Scientist: How does a small helical binder grip a patch where a tryptophan and an isoleucine lie among charged side chains? That is the problem at this site on bacterial 7,8-dihydroneopterin aldolase.

The target sequence is: MDSFDRIDIEDLHLRCVIGIHDWERKITQDVIVGVTLFADLRAAGASDDIADTVDYKTTTKAIIKMVESSSFQLVEALAEEVATLCLENSRVMRCRIAVQKPGALRFARTVGVTIERSRPA

The starting minibinder is: GPEDFSKAQIIEKMLEDFDITEELLQEVVNAYLKENGLPPEELDDLSNAELVELFREMFGDGQVDEIFQ

Here is the predicted structure of the unmutated complex.
């Protein structure tokens, strides 16, 4: 009873300024953004009516636009802003955001953060 | 791989991938070197291997491999 359906927006490969070092402030780096939107999809599935859909396309476009123009120092801050955008859709009850910065640690294939944020009860 | 390219080709691929000028690439490299306690270095003064290794340190092996296929 505590689970929602979900929409997976996996592995958005984007470029943005990210990081604390002086050289990082001057050039874009690859980031990989993963988004899971937790919502009730039953109404849309039953009606086949676009009015009942969770508009993940608008959310994705907002995320891409924000990330590509952003210059956060921390991946945590970038992830928070992505989560904020996801929760602007009132049908999204919870989201999971992963922000990965591949190549940030030479011996790791990738490093990043994963956060979850919920709409207040 | 990057070992198949001349210095000019290596630099050009980086400029195209990032959509930047050589002047900015040089500035970014010198900022990286400074952060690591090293003196500035002209891109042309590095060997091809040194330059590619520098980019791998900065951006990771995966991104560099993709740039040079």
């Amino acid at each position: 009873m505590d689970s929602f359906d979900r929409i997976d927006i996996e592995d958005l490969h984007l470029r943005c300024v990210i990081g604390i070092h002086d050289w990082e402030r001057k050039i874009t780096q690859d980031v990989i953004v993963g988004v899971t939107l937790f919502a009730d999809l039953r109404a849309a599935g039953a009606s086949d009516d676009i009015a009942d859909t969770v508009d993940y396309k608008t959310t994705t476009k907002a995320i891409i636009k924000m990330v590509e123009s952003s210059s956060f120092q921390l991946v945590e801050a970038l992830a928070e802003e992505v989560a904020t955008l996801c929760l602007e859709n009132s049908r999204v009850m919870r989201c999971r955001i992963a922000v990965q910065k591949p190549g940030a640690l030479r011996f790791a294939r990738t490093v990043g953060v994963t956060i979850e944020r919920s709409r207040p009860a | 791989g990057p070992e198949d390219f001349s210095k000019a080709q290596i630099i050009e691929k980086m400029l195209e991938d990032f959509d930047i000028t050589e002047e900015l690439l040089q500035e970014v490299v010198n900022a990286y070197l400074k952060e690591n306690g090293l003196p500035p270095e002209e891109l042309d003064d590095l060997s091809n291997a040194e330059l590619v290794e520098l980019f791998r340190e900065m951006f990771g092996d995966g991104q560099v491999d993709e740039i040079f296929q």

Colleague: Burying greasy surface generally pays, while burying an unpartnered charge costs. Every structure and binding effect we discuss is computed, not measured.

Scientist: Each round alters the parent sequence, the best design so far. Characterise the effect of tyrosine in place of Phe18, a binder residue in helix 1 that rests against the target's Ile27.

Colleague: Favourable: predicted binding improves, and Tyr18 enters the parent sequence. It keeps the Ile27 contact and also reaches the target's Arg15. A ring with a polar tip probably suits this border between greasy and charged surface.

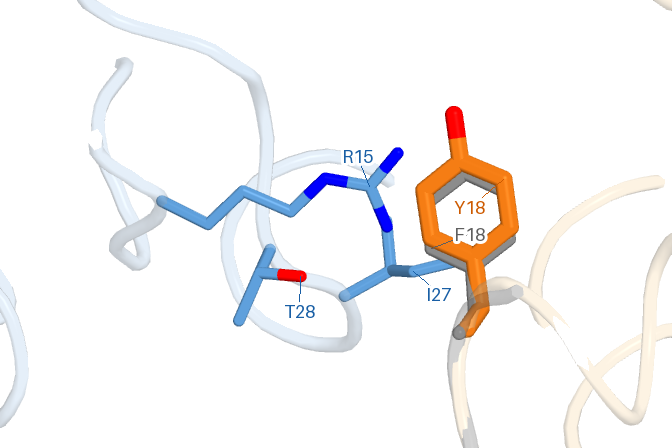
Tyrosine (orange) in place of Phe18 (gray), with target residues Arg15, Ile27 and Thr28 in blue. Only one of the repeated predictions is pictured each time, with dashes for its possible hydrogen bonds; a bond that most other predictions lack is treated as absent in the text.

Scientist: Next come serine in place of Glu27 and asparagine in place of Tyr32, in helix 2, with lysine in place of Phe59, in helix 3. Glu27 forms a salt bridge with the target's Lys26; both rings touch its Trp23, and Phe59 also its Ile27. Is binding unchanged?

Colleague: No, predicted binding falls sharply, and no reliable bound structure emerges. Losing two rings and a charge pair could explain it, but their shares cannot be separated.

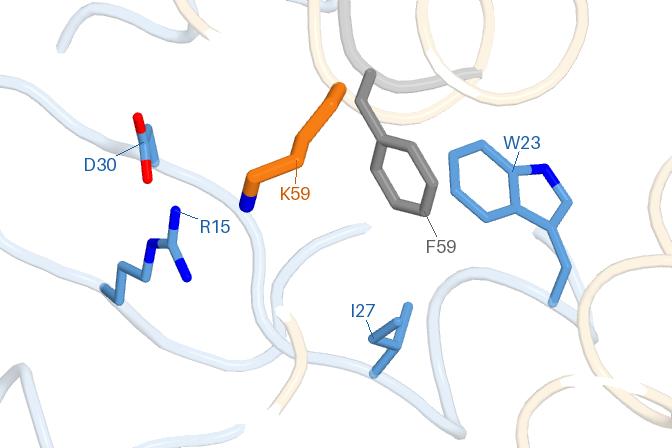
Lysine in place of Phe59, overlaid on the parent's pose, with target Arg15, Trp23, Ile27 and Asp30.

Scientist: The binder's Gly60, in a loop, grazes the target's Gly103. Weaker or stronger with asparagine in its place?

Colleague: Much weaker in the prediction, with no dependable placement on the target. Perhaps there is no room for a side chain, or the loop needs backbone angles that favor glycine.

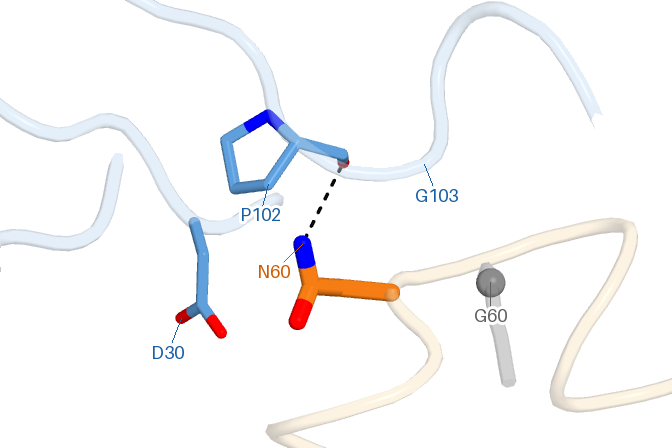
Asparagine in place of Gly60, with target Asp30, Pro102 and Gly103.

Scientist: Take isoleucine in place of Glu35, tryptophan in place of Glu53 and glutamine in place of that same Gly60. Glu35, in helix 2, touches the target's His21 near its Asp22; Glu53, in helix 3, pairs with its Arg106. Does the binder become less sticky?

Colleague: Yes, it is predicted to be far less sticky, and its position becomes uncertain. Losing the glycine might suffice, though the other substitutions may contribute.

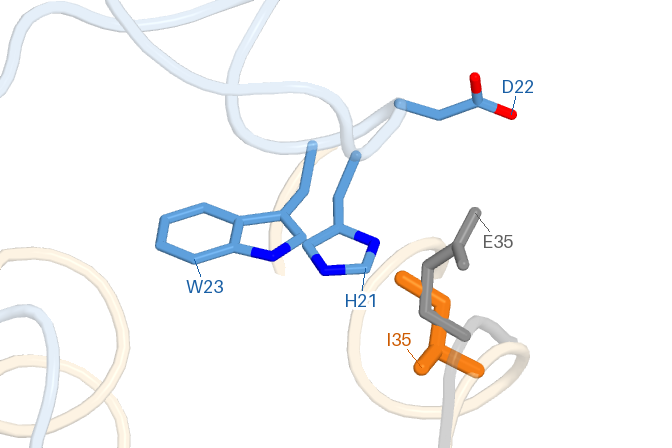
Isoleucine in place of Glu35, overlaid on the parent's pose, with target His21, Asp22 and Trp23.

Scientist: Val28, in helix 2, nestles against the target's Trp23, Lys26 and Ile27, while the binder's Glu53 and Asp61 pair with target Arg106. Would threonine in place of Val28, aspartate in place of Glu53 and glutamate in place of Asp61 compromise the hold?

Colleague: Yes, the modelled hold loosens. Thr28 keeps Trp23 and Ile27, but neither it nor binder Glu27 lies against Lys26 now, and both new acids lose Arg106. Salt bridges probably depend on reach as well as charge, though no substitution is isolated here.

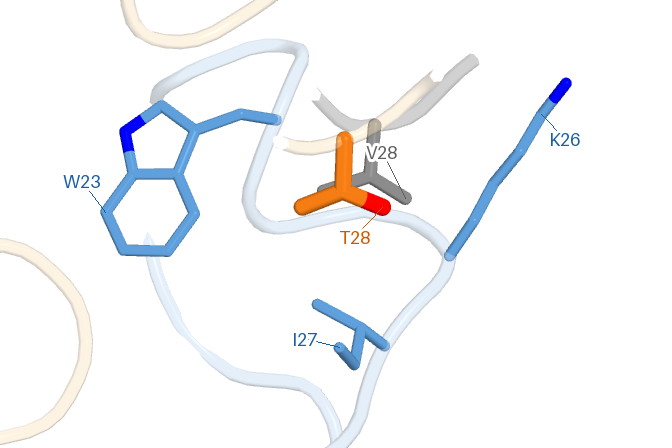
Threonine in place of Val28, with target Trp23, Lys26 and Ile27.

Scientist: Asp17, in helix 1, holds the target's Arg15 by a salt bridge and a backbone hydrogen bond. Glu27 pairs with target Lys26, and Met58, in helix 3, touches target Trp23. Say whether valine in place of Asp17, tyrosine in place of Glu27 and valine in place of Met58 hurt or help.

Colleague: They hurt predicted binding badly, leaving no credible complex. Removing two acids and shortening a greasy side chain may together cost too much.

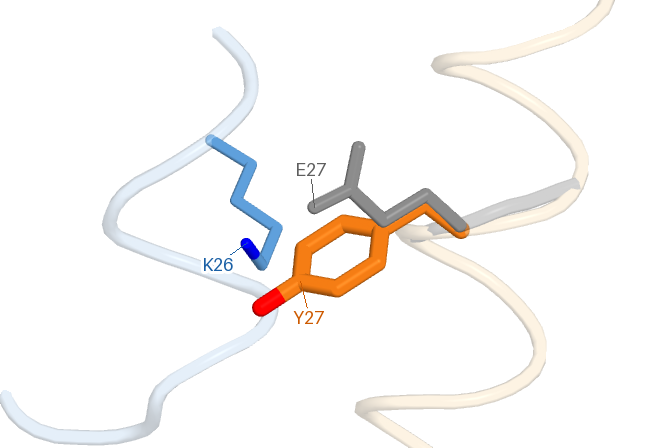
Tyrosine in place of Glu27, overlaid on the parent's pose, with target Lys26.

Scientist: Characterise the effect of histidine in place of Gly60, beside the target's Gly103.

Colleague: Very unfavourable: computed binding suffers greatly, and the binder finds no settled position. Histidine and asparagine differ chemically yet fare alike, suggesting that glycine itself matters.

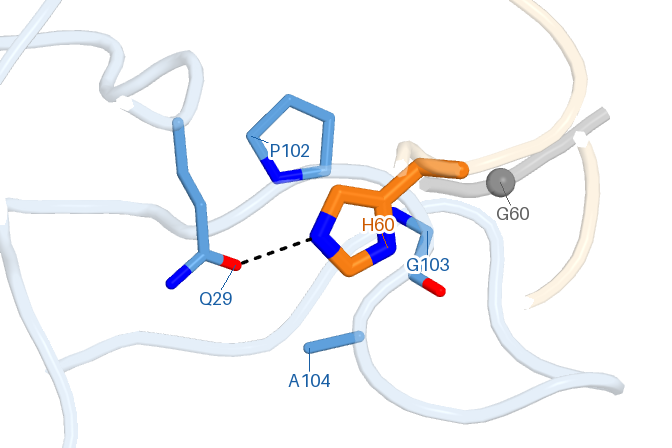
Histidine in place of Gly60, with target Gln29, Pro102, Gly103 and Ala104.

Scientist: Does threonine in place of Asp17, the partner of the target's Arg15, leave binding unchanged?

Colleague: No, predicted binding goes down. The backbone hydrogen bond survives, but the salt bridge goes, as does binder Tyr18's contact with Arg15. The acid may both attract the arginine and position it against the ring.

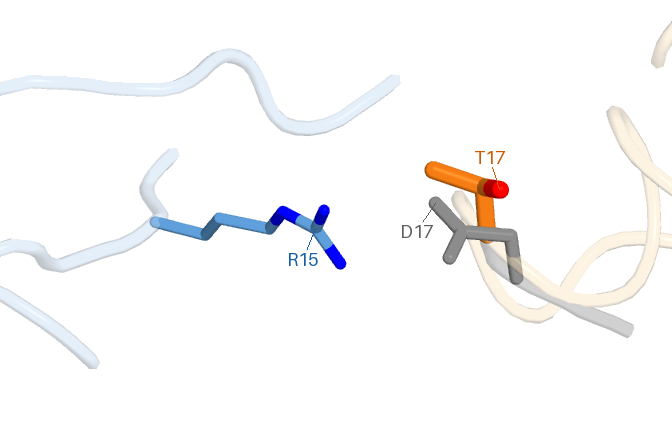
Threonine in place of Asp17, with target Arg15.

Scientist: Weaker or stronger: glutamine in place of Glu27, which lies along the target's Lys26 and pairs with its charge?

Colleague: Far weaker, as modelled, with no trustworthy bound arrangement. Glutamine is nearly the same size but neutral, so the charge is probably what counts.

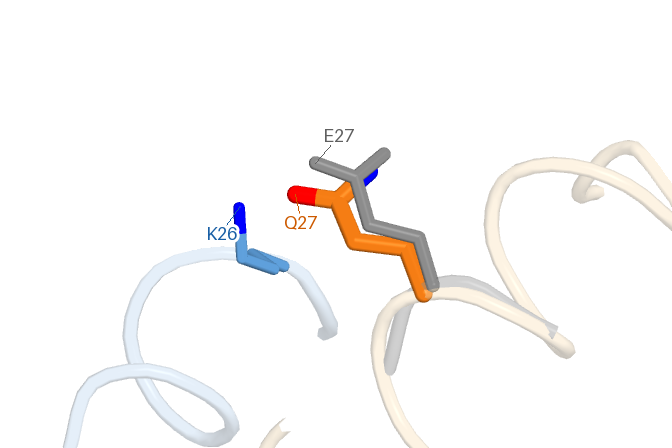
Glutamine in place of Glu27, overlaid on the parent's pose, with target Lys26.

Scientist: Gln63, in helix 4, only brushes the target's Asp30. With valine in its place, is the binder less sticky?

Colleague: No, it is predicted to be stickier, and Val63 joins Tyr18 in the parent sequence. Valine sits more fully against Asp30. A compact side chain may fit there with less loss of freedom than flexible glutamine.

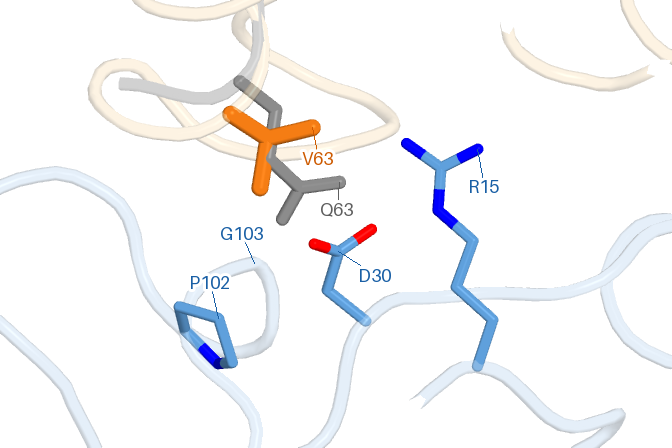
Valine in place of Gln63, with target Arg15, Asp30, Pro102 and Gly103.

Scientist: Gln9, in helix 1, has no lasting contact with the target. Would glutamate in its place compromise the hold?

Colleague: Unlikely; the computed hold stays about the same, and the parent sequence is retained. Glu9 makes no lasting contact either, which probably explains the indifference.

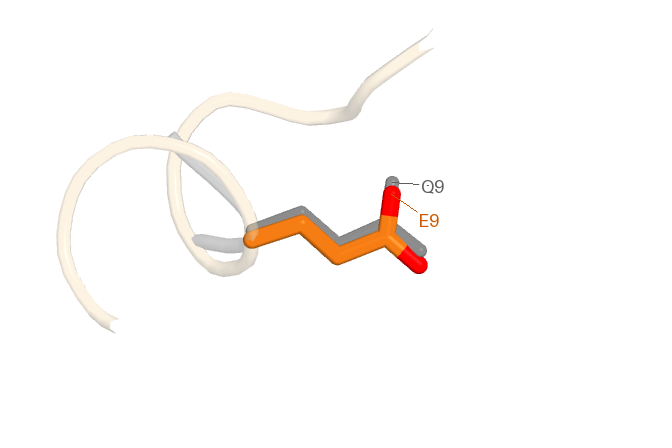
Glutamate in place of Gln9, with no target residue near enough to draw.

Scientist: Now combine glutamate in place of Gln9, arginine in place of Glu41 in a loop, and alanine in place of Glu66 in helix 4. None steadily touches the target in the parent sequence. Does that hurt or help?

Colleague: It helps predicted binding, and all three are carried forward. The new residues make no steady contacts either, so contacts do not explain the gain. Reduced negative charge might play a part, since Glu66 lies near the target's Asp30 in the starting design.

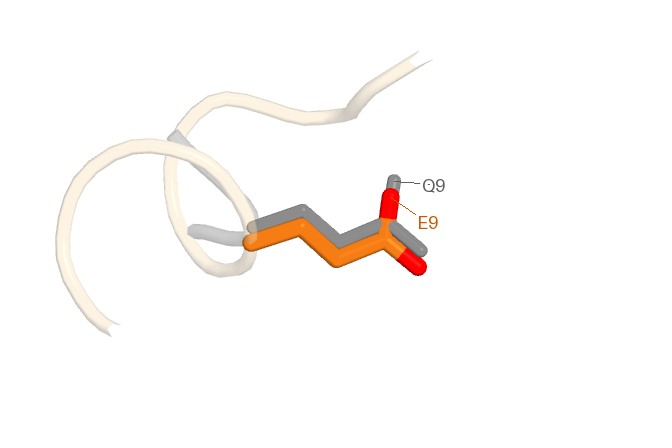
Glutamate in place of Gln9 in the combined variant, with no target residue near enough to draw.

Scientist: Characterise the effect of lysine in place of Asp17, reversing the charge that faces the target's Arg15.

Colleague: Unfavourable: modelled binding suffers. Lys17 keeps the backbone hydrogen bond and finds a salt bridge with target Asp30, but brings a like charge against Arg15. The binder's Tyr18 shifts from Arg15 to target Thr28, and its Val63 leaves Asp30. As with threonine, the lost pairing with Arg15 seems costly.

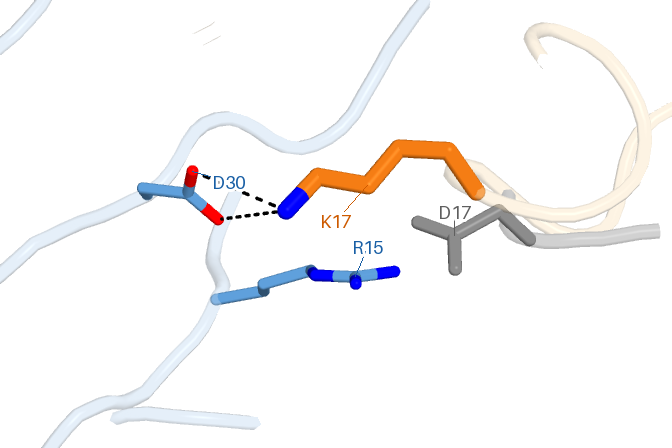
Lysine in place of Asp17, with target Arg15 and Asp30.

Scientist: Ile67, in helix 4, just skims the target's Arg15. Does glutamate in its place leave binding unchanged?

Colleague: No, predicted binding drops steeply. Glu67 forms no steady pair with the arginine, and binder Val63 loses target Asp30. Those changes hardly explain so large a fall; isoleucine may help hold helix 4 against the rest of the binder.

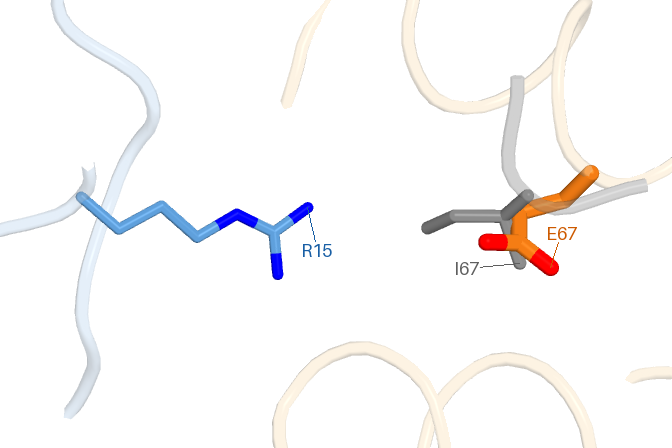
Glutamate in place of Ile67, with target Arg15.

Scientist: Weaker or stronger: leucine in place of Tyr18, whose ring meets the target's Arg15 and Ile27?

Colleague: Much weaker, by prediction. Leu18 loses Ile27 and only grazes target Arg15 and Thr28, while binder Val63 leaves target Asp30. The binder's Phe59 gains target Trp23, and its Arg56 meets the like-charged target Arg106. Leucine probably lacks the reach and flat face of a ring.

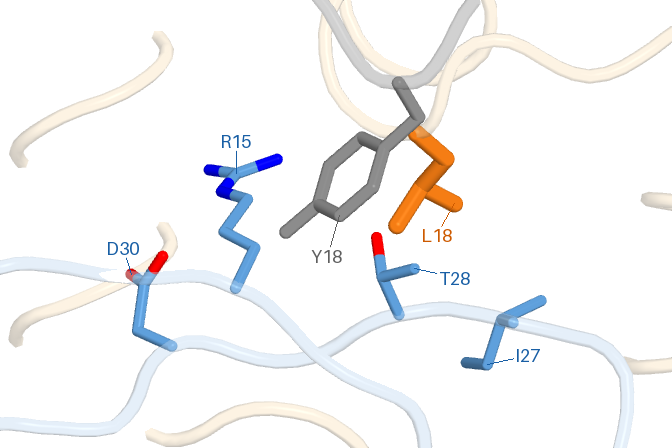
Leucine in place of Tyr18, with target Arg15, Ile27, Thr28 and Asp30.

Scientist: Consider glutamine in place of Phe59, serine in place of Gly60 and glutamate in place of Val63. In the parent sequence these respectively touch the target's Ile27, brush its Pro102 and Gly103, and touch its Asp30. Is the binder less sticky?

Colleague: Yes, far less sticky in the model, with no convincing docked structure. A lost ring, a lost glycine and an acid facing Asp30 are all plausible causes.

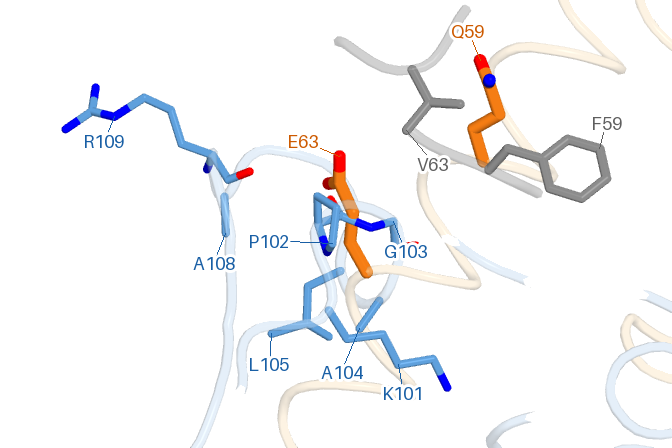
Glutamate in place of Val63 and glutamine in place of Phe59, overlaid on the parent's pose, with target residues including Lys101, Pro102, Gly103 and Arg109.

Scientist: Would phenylalanine in place of Tyr18, the ring against the target's Arg15 and Ile27, compromise the hold?

Colleague: Yes, the expected hold weakens, so tyrosine stays. Phe18 touches both residues here, so reaching Arg15 cannot be tyrosine's whole advantage. As with leucine, binder Phe59 gains target Trp23 and binder Arg56 approaches target Arg106. That repulsion, or the missing hydroxyl, may account for the loss.

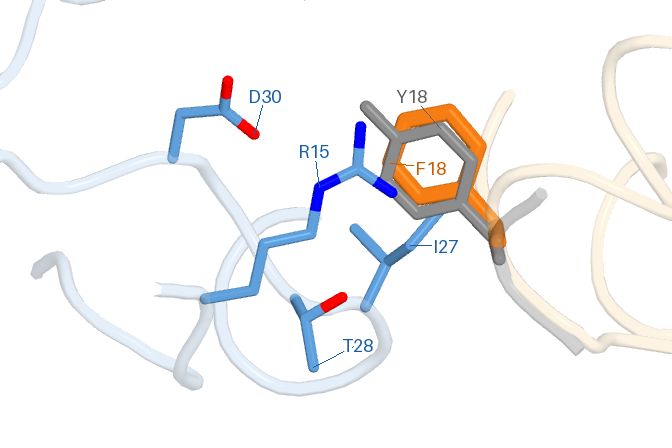
Phenylalanine in place of Tyr18, with target Arg15, Ile27, Thr28 and Asp30.

Scientist: Which design comes out best overall?

Colleague: The one carrying Glu9, Tyr18, Arg41, Val63 and Ala66. It is predicted to bind far better than the start, with a confidently modelled interface.

Its sequence is: GPEDFSKAEIIEKMLEDYDITEELLQEVVNAYLKENGLPPRELDDLSNAELVELFREMFGDGVVDAIFQ

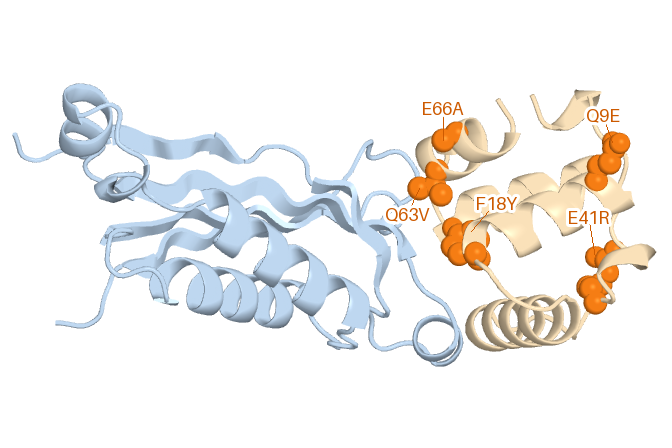
The final complex, with the target pale blue, the binder pale orange and side chains that differ from the start as orange spheres.

Scientist: So what does this target want from a binder?

Colleague: The predictions favor acids facing its basic residues: binder Asp17 against Arg15, Glu27 against Lys26 and, on less direct evidence, Glu53 against Arg106. They favor an aromatic ring at binder position 18, preferably tyrosine, and compact valine at 63. The binder's Val28, Ala31, Tyr32, Met58 and Phe59 give greasy cover to the target's Trp23 and Ile27, and Glu35 hydrogen-bonds to target His21, though none of these is tested alone.

They also favor keeping the binder's Gly60 and Ile67, however slight their contacts look. What they disfavor is neutralising or reversing the paired acids, removing the ring at 18, adding a side chain at 60 or putting an acid at 67.